Design review of a minibinder against a bacterial nucleotidyltransferase

The target is a bacterial nucleotidyltransferase, or possibly one domain of it: MNYNKFEKALRRLDERYQDYLKSFKRDELLESDRESIKESCIQRFETCFDTLWKHLKKYLEEEVGIVEVPNGPNPIFRLALENYLIDDYEVWYNYNRKRIGTSHDYSETKADESINILNEFIEDSIVLYEKLSGK

The starting minibinder is: DELIEELRRLLDVLESAEASGILDIDDPNSIDALIPRSIRRSARRALRREDASSPEVAALIERIRSYLRRRVSAEDEEAFWAAVRQ

A model of the two together, with the target as the first chain:
Amino acid sequence: MNYNKFEKALRRLDERYQDYLKSFKRDELLESDRESIKESCIQRFETCFDTLWKHLKKYLEEEVGIVEVPNGPNPIFRLALENYLIDDYEVWYNYNRKRIGTSHDYSETKADESINILNEFIEDSIVLYEKLSGK
Amino acid sequence: DELIEELRRLLDVLESAEASGILDIDDPNSIDALIPRSIRRSARRALRREDASSPEVAALIERIRSYLRRRVSAEDEEAFWAAVRQ
């Protein structure tokens, strides 16, 4: 199974999140510059989250051999818990809530809430990538 | 306590492996290059907490060992693991 799209999305998210963190040390940046970086982080989070659960779905189908795997993030995360791929369903349920929130009702408050979970999401995603890919 | 000491020892081993360049990472821009950062962050959190569970610490230990088994080259494996066991 090929994980290149998930790996690329995760790497791009991490790189941009590091840019966001570094932007607070760059006094020459305008506030609009920092907002642009934050928005890019959120877009990359959306892409990474979407590729993550789709690759996880395919892993459950092909490597675990589960028939009729549901097509949606939360049922996939429940199966992942049952198959020892994640250890906390509620954490991943919350990531899905944040993903949904970024799509509909963009606000500075919601963007800040999403950026605040990116550190944890990135690290949890690296762990999951490692498990799925065998790397 | 014994698991905590082993975790600390393996974190030092991981740092030494990174510094010595014995890790066989195919693409330095891949996630494989970020796994040590992820491990160190998780381990720091576990080591700062007074109530880190034994399964949590054991999982971190196994994560370090698994990563090193995958990334230390075959030529260096014997000498490296001999040093790790010291």
């Amino acid at each position: 199974m090929n994980y290149n799209k998930f790996e690329k999305a995760l790497r791009r998210l991490d790189e941009r999140y590091q840019d966001y963190l570094k932007s607070f040390k760059r006094d020459e940046l305008l506030e609009s510059d920092r907002e642009s970086i934050k928005e890019s982080c959120i877009q990359r989070f959306e892409t990474c989250f979407d590729t993550l659960w789709k690759h996880l779905k395919k892993y459950l189908e092909e490597e675990v051999g589960i028939v009729e795997v549901p097509n949606g993030p939360n049922p996939i995360f429940r199966l992942a818990l049952e198959n020892y791929l994640i250890d906390d369903y509620e954490v991943w349920y919350n990531y899905n809530r944040k993903r949904i929130g970024t799509s509909h009702d963009y606000s500075e408050t919601k963007a800040d809430e999403s950026i605040n979970i990116l550190n944890e999401f990135i690290e949890d995603s690296i762990v999951l990538y490692e498990k799925l890919s065998g790397k | 306590d014994e698991l905590i000491e082993e975790l600390r020892r393996l974190l030092d081993v991981l740092e030494s492996a990174e510094a010595s360049g014995i890790l066989d990472i195919d693409d330095p821009n891949s996630i494989d290059a970020l796994i040590p950062r992820s491990i160190r962050r998780s381990a720091r959190r576990a080591l700062r907490r007074e109530d880190a569970s034994s399964p949590e610490v054991a999982a971190l230990i196994e994560r370090i060992r698994s990563y090193l088994r995958r990334r230390v080259s075959a030529e260096d494996e014997e000498a490296f693991w001999a040093a790790v066991r010291q």

Every structure and effect described here comes from a computed prediction, and none has been confirmed by experiment.

With lysine in place of the binder's Arg37, tyrosine in place of Arg45 and lysine in place of Arg63, binding is predicted to be reduced. In the starting design, which is the first baseline, all three arginines form salt bridges to the target: Arg37 to Asp14 and Glu123, Arg45 to Glu120, and Arg63 to Glu130. The mutant has no reliable placement on the target. Tyrosine removes a charge, and lysine has less reach and fewer hydrogen bond donors than arginine, so any of the three could be responsible.

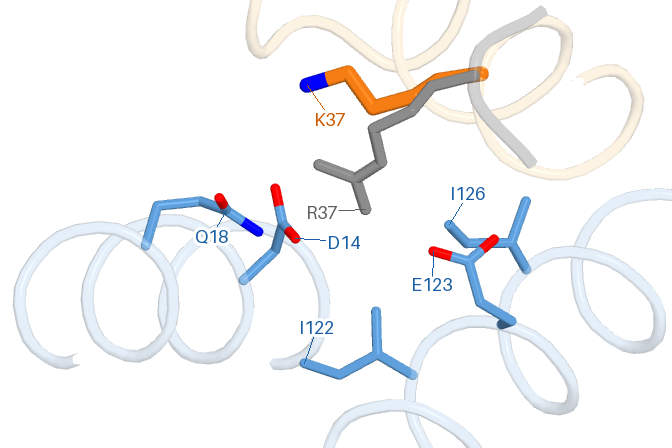
Lysine (orange) in place of Arg37 (gray), laid onto the baseline pose, with target residues in blue, including Asp14 and Glu123. The close-ups each come from a single predicted structure, whose polar contacts are dashed; the text follows the consensus of the predictions, so the two can differ.

The next mutant has phenylalanine in place of Leu7, alanine in place of Val13, aspartate in place of Ser16 and glutamine in place of Leu34. Predicted binding goes down, and no convincing complex emerges. The first three positions lie in helix 1, without lasting target contacts. Leu34, in helix 2, rests against the target's Asp14 and Ile126, so a polar amide there is the natural suspect, though it is not tested alone.

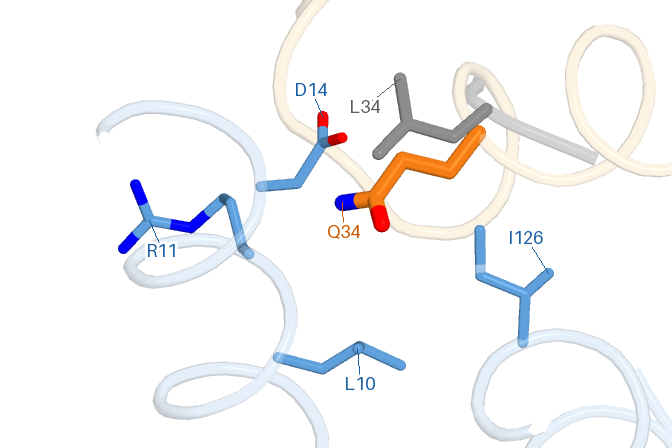
Glutamine in place of Leu34, laid onto the baseline pose, with target Leu10, Arg11, Asp14 and Ile126.

Leucine in place of Arg37, alanine in place of Ser38 and tyrosine in place of Arg41 give a mutant that is predicted to bind worse than the baseline. Its position on the target is uncertain. In the baseline, Ser38 sits against the target's Ile126 and Arg41 against Glu123, beside the salt bridges of Arg37. Removing two positive charges from helix 2 plausibly makes it a poorer match for this acidic surface.

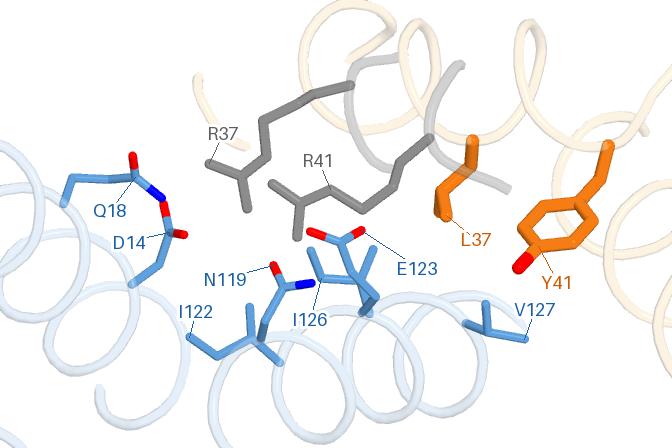
Leucine in place of Arg37 and tyrosine in place of Arg41, laid onto the baseline pose, near target Asp14, Glu123 and Ile126.

Due to leucine in place of both Glu2 and Ile4, aspartate in place of Asn29 and serine in place of Glu62, the modelled interaction is undermined. Only Asn29, in the loop before helix 2, has a regular target contact, a backbone hydrogen bond to Arg11. Aspartate might seem a good partner for that arginine, yet the mutant finds no dependable pose. The contacts do not say why.

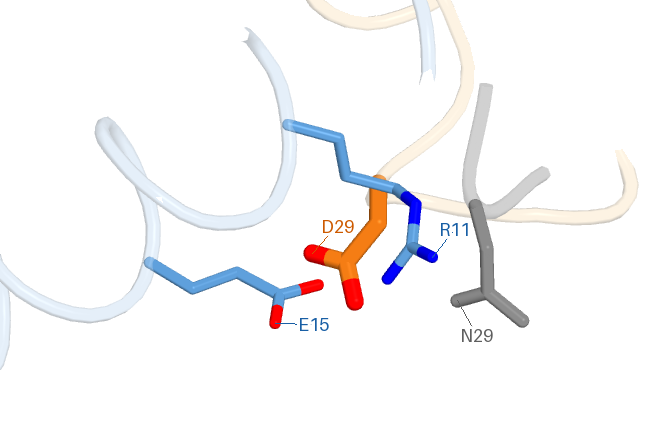
Aspartate in place of Asn29, laid onto the baseline pose, with target Arg11 and Glu15.

With leucine in place of Ile4, valine in place of Ile25 and alanine in place of Glu77, binding is expected to be much enhanced. These sites, in helix 1, a loop and helix 4, have no persistent target contact before or after. Elsewhere, the binder's Ile35 gains packing against target Tyr129 and Lys135, and Arg70 gains a hydrogen bond to the backbone of target Gly134. Ile31 gives up its packing on target Arg11, as does Arg41 on Glu123. The benefit is probably indirect, perhaps through how the binder's helices settle. This mutant becomes the baseline.

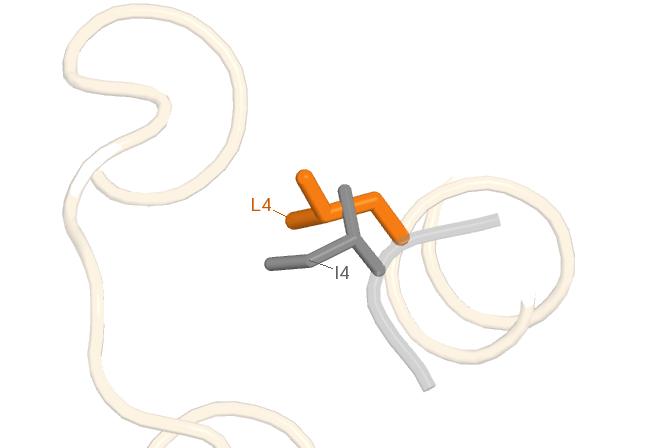
Leucine in place of Ile4, with no target residue close enough to draw.

Next come glutamine in place of Leu34, isoleucine in place of Arg41 and tyrosine in place of Arg71. Predicted binding goes down sharply, leaving no credible pose. The mutations put at risk Leu34's packing on target Asp14 and Ile126, Arg41's salt bridge to Glu123, and Arg71's hydrogen bond to the backbone of Lys135. Both mutants with Gln34 fare poorly, consistent with a need for a nonpolar side chain there.

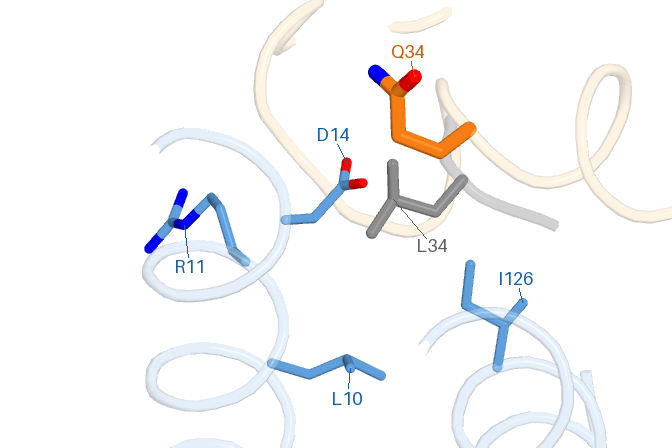
Glutamine in place of Leu34, laid onto the baseline pose, facing target Leu10, Arg11, Asp14 and Ile126.

A mutant with isoleucine in place of Ser42, proline in place of Ala52 and arginine in place of Ser66 is predicted to bind better than the baseline. None of the old residues holds a target contact. Ile42 now grazes target Val127, and Arg66 reaches from helix 3 to lie against Lys135 and hydrogen bond to its backbone, plausibly helped by its greater length. Pro52 stays clear of the target in a loop. The binder shifts, and its Asp27, Asn29 and Ser30 gain contacts with target Arg11, Lys8 and Glu7, respectively. Ile35 loses target Tyr129 and Lys135, and Ser38 loses a hydrogen bond to Glu123. All three mutations are kept.

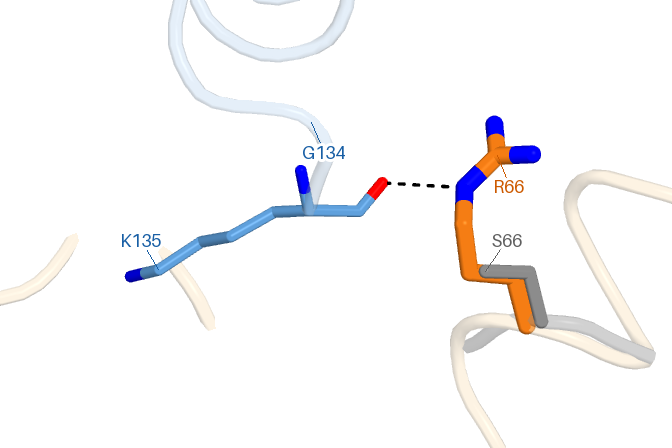
Arginine in place of Ser66, with the old binder laid onto the new pose, beside target Gly134 and Lys135.

Due to arginine in place of Ile61 and valine in place of Ile64, the predicted interaction is severely undermined, and the binder cannot be placed with confidence. Neither helix 3 isoleucine has a stable target contact, so the interface offers no explanation. They may support the binder's own fold, which a new charge or a smaller side chain could disturb.

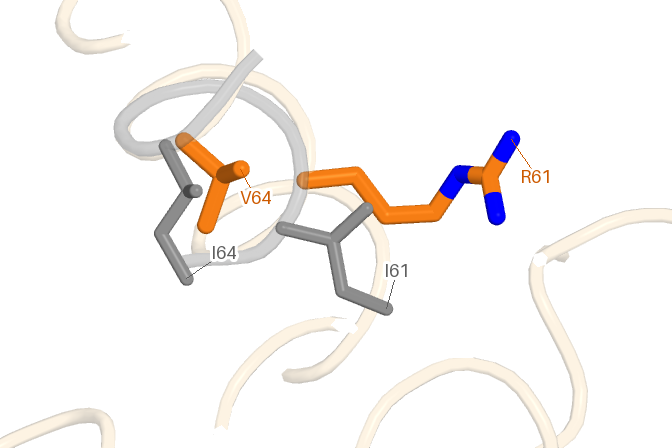
Arginine in place of Ile61 and valine in place of Ile64, laid onto the baseline pose, with no target residue near enough to draw.

With glutamine in place of Asp32, tyrosine in place of Ser38 and lysine in place of Arg45, computed binding is much reduced. No trustworthy complex is found. Asp32 lies near the like-charged target Glu7 but also forms a salt bridge with Lys135, so neutralizing it would remove an attraction along with a repulsion. Ser38 fits against target Ile126, where a tyrosine ring may be too large. Arg45 has no consistent contact in this baseline.

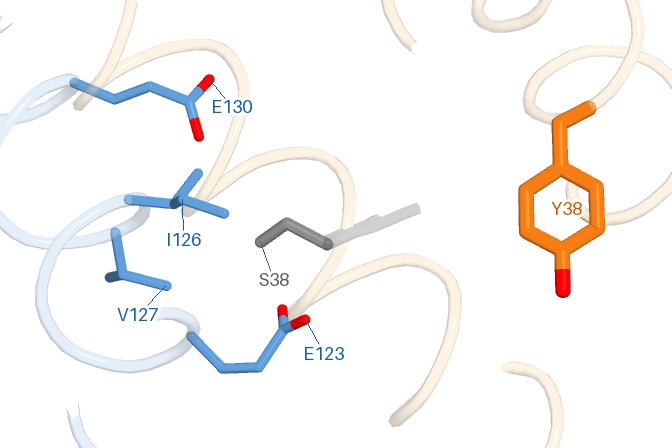
Tyrosine in place of Ser38, laid onto the baseline pose, with target Glu123, Ile126, Val127 and Glu130.

Another mutant carries glutamate in place of Ala58, arginine in place of Ile61 and methionine in place of Leu68. Expected binding falls steeply, and the pose is unresolved. None of these helix 3 sites regularly touches the target. Arg61 is common to both poor mutants confined to this helix, which suggests that the position needs to stay hydrophobic but does not prove it.

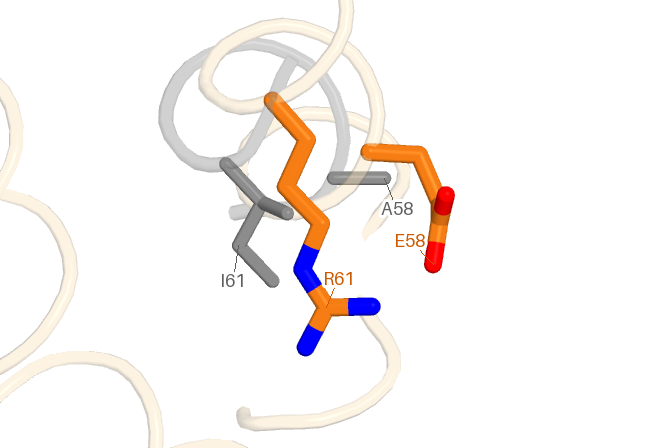
Glutamate in place of Ala58 and arginine in place of Ile61, laid onto the baseline pose, with no target residue in drawing range.

Histidine in place of Ser30, lysine in place of Ile35, methionine in place of Ile42 and asparagine in place of Arg63 leave predicted binding far worse than the baseline's. There is no firm pose to inspect. In the baseline, Ser30 hydrogen bonds to target Glu7 and, through backbone, to Arg11, while Ile42 only brushes Val127. Ile35 packs against target Glu130, and Arg63 pairs with its charge. Asparagine cannot make that salt bridge, and the lysine, despite its complementary charge, evidently does not rescue the mutant.

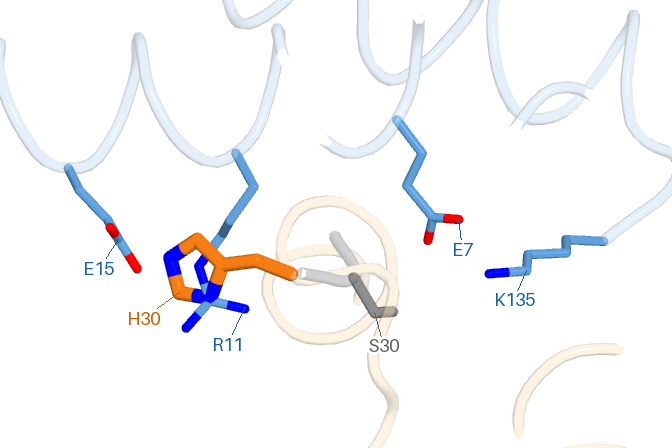
Histidine in place of Ser30, laid onto the baseline pose, with target Glu7, Arg11, Glu15 and Lys135.

Due to alanine in place of Val13 and proline in place of Ala74, the computed interaction is reinforced. Neither site engages the target before or after, and the one gain is that Arg63 now packs against target Glu130 as well as pairing with it. Alanine favors helices, and proline may steady the start of helix 4, but these explanations are conjecture. Ala13 also appeared in a poor mutant alongside Gln34, so a group's result need not describe each member. Both mutations join the baseline.

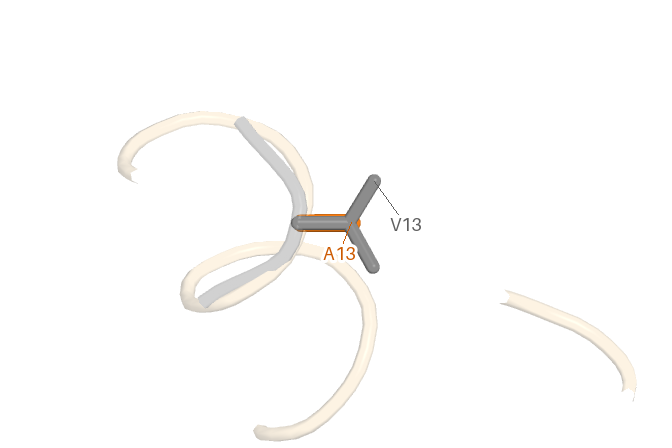
Alanine in place of Val13, with no target residue close enough to show.

With tyrosine in place of Pro36 and alanine in place of Leu60, binding is expected to be roughly maintained. Both sites, in helices 2 and 3, remain out of steady contact, but the pose moves. Leu34 gains packing on target Leu10, and Ile35 regains Tyr129 and Lys135. Meanwhile target Arg11 loses its salt bridge with the binder's Asp26 and its backbone hydrogen bonds with Asp27 and Ser30. The gains and losses appear to cancel, and the baseline is unchanged.

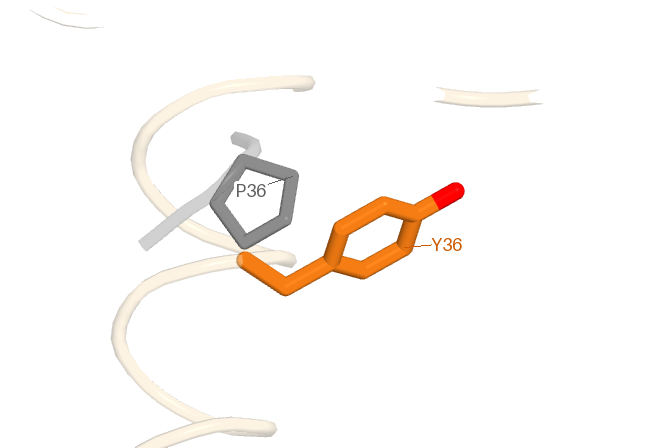
Tyrosine in place of Pro36, with no target residue near enough to appear.

Tyrosine in place of Pro36 returns, now with leucine in place of Glu6, serine in place of Asp26 and glutamate in place of Arg69. Predicted binding goes up. None of the new side chains holds on to the target, and Ser26 gives up the salt bridge to target Arg11. As the binder shifts, Asn29 packs against that arginine, and Leu34 against both it and Leu10. Backbone hydrogen bonds from Asp27 and Ser30 to target Arg11, and from Ile31 to Glu7, disappear. Packing seems able to replace polar contacts at this edge, although no single mutation can take the credit. This is the new baseline.

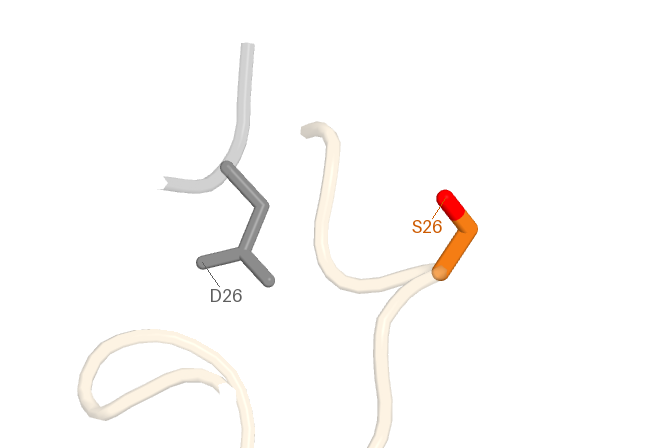
Serine in place of Asp26, with the old binder laid onto the new pose and no target residue close enough to draw.

A mutant with aspartate in place of Ile31, lysine in place of Arg45 and tyrosine in place of Arg63 is expected to bind far worse than the baseline. It adopts no well-defined pose. Ile31 packs against target Glu7 and Tyr129, so aspartate would set one acid beside another while removing nonpolar surface. Arg45 pairs with target Glu120 here, which lysine may do less well. Arg63 lies against target Val127 and Glu130, and tyrosine cannot reproduce its salt bridge to the latter.

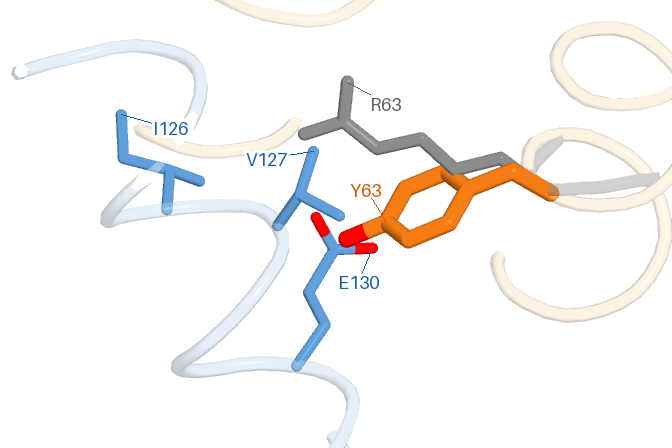
Tyrosine in place of Arg63, laid onto the baseline pose, with target Ile126, Val127 and Glu130.

Due to isoleucine in place of Pro28, arginine in place of Ile42 and proline in place of Arg63, the predicted interaction is badly undermined. Ile28 loses the proline's light touch on target Arg11, and Pro63 only skims Glu130. Arg42 keeps the isoleucine's packing on target Glu123, adds Val127 and takes over the salt bridge to Glu130. Other contacts trade places: Arg45, for example, gains a salt bridge to target Glu123, while Ser38 loses its hydrogen bond to it. Supplying the charge from another position is not enough in this mutant, possibly because proline also distorts helix 3.

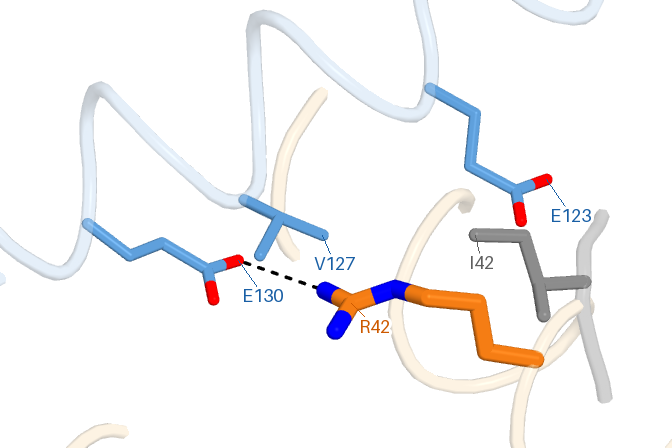
Arginine in place of Ile42, with target Glu123, Val127 and Glu130.

With glutamine in place of Pro28, valine in place of Ile35 and methionine in place of Arg37, modelled binding is much reduced, and no reliable arrangement is found. Pro28 has only marginal contact with target Arg11, though it may stiffen its loop. Ile35 packs against target Tyr129, Glu130 and Lys135, a space that valine may underfill. Methionine cannot keep Arg37's salt bridge to target Asp14.

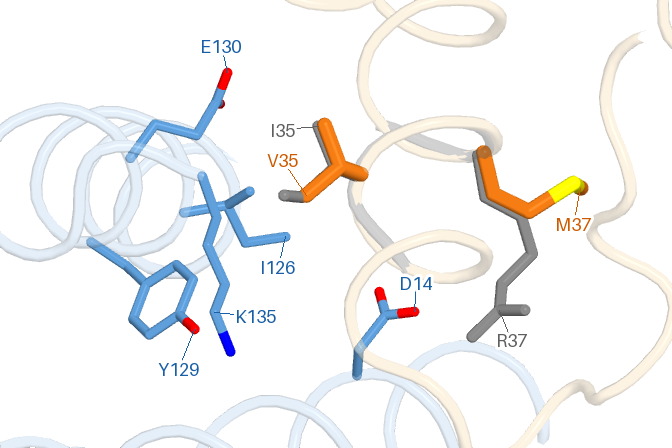
Valine in place of Ile35 and methionine in place of Arg37, laid onto the baseline pose, near target Asp14, Tyr129, Glu130 and Lys135.

For alanine in place of Ser38 and histidine in place of Arg63, expected binding drops heavily, again without a secure pose. Ser38 sits against target Ile126 and hydrogen bonds to Glu123, which alanine's side chain cannot do. Histidine is shorter than arginine and mostly neutral, so it probably cannot sustain the salt bridge to target Glu130. Either loss could account for the result.

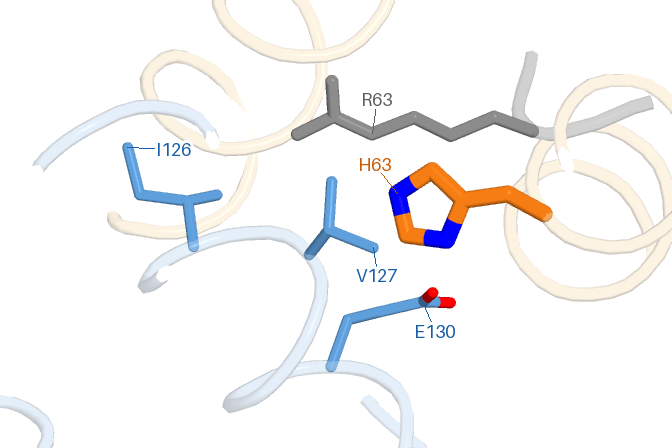
Histidine in place of Arg63, with target Ile126, Val127 and Glu130.

The best design is the standing baseline, which has a confidently modelled interface and is predicted to bind far better than the start. It carries Leu4, Leu6, Ala13, Val25, Ser26, Tyr36, Ile42, Pro52, Arg66, Glu69, Pro74 and Ala77: DELLELLRRLLDALESAEASGILDVSDPNSIDALIYRSIRRIARRALRREDPSSPEVAALIERIRRYLERRVSPEDAEAFWAAVRQ

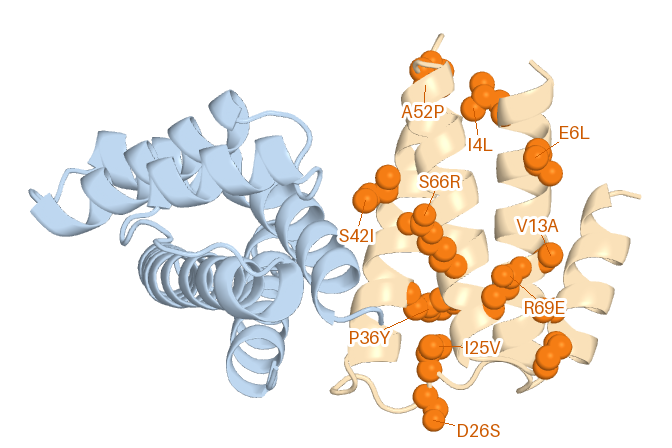
The whole final complex, with the target in pale blue, the binder in pale orange and side chains that differ from the start as orange spheres.

Against this target, the predictions favor a helix with a nonpolar patch flanked by arginines. The patch consists of the binder's Ile31 on target Glu7 and Tyr129, Leu34 on Leu10, Arg11, Asp14 and Ile126, and Ile35 on Tyr129, Glu130 and Lys135. Binder position 38 appears to suit a small hydroxyl side chain that fits beside target Ile126 and bonds to Glu123. At the edges, the binder's Asn29 packs on target Arg11 and Ile42 on Glu123.

The target's acids are met by the binder's arginines: Asp14 by Arg37 and Arg41, Glu123 by Arg41, Glu120 by Arg45, and Glu130 by Arg63. Arg70 and Arg71 of the binder hydrogen bond to the backbone of target Gly134 and Lys135, respectively.

The predictions disfavor polar or smaller residues in the patch, a charge at binder position 61, and replacement of Arg37, Arg41, Arg45 or Arg63, even by lysine where that was tried. Because mutations always came in groups, these preferences are inferences. Every predicted improvement leaves the patch and these arginines in place and mostly changes residues without direct target contact, so the favored approach is to keep those anchors and refine the scaffold that presents them.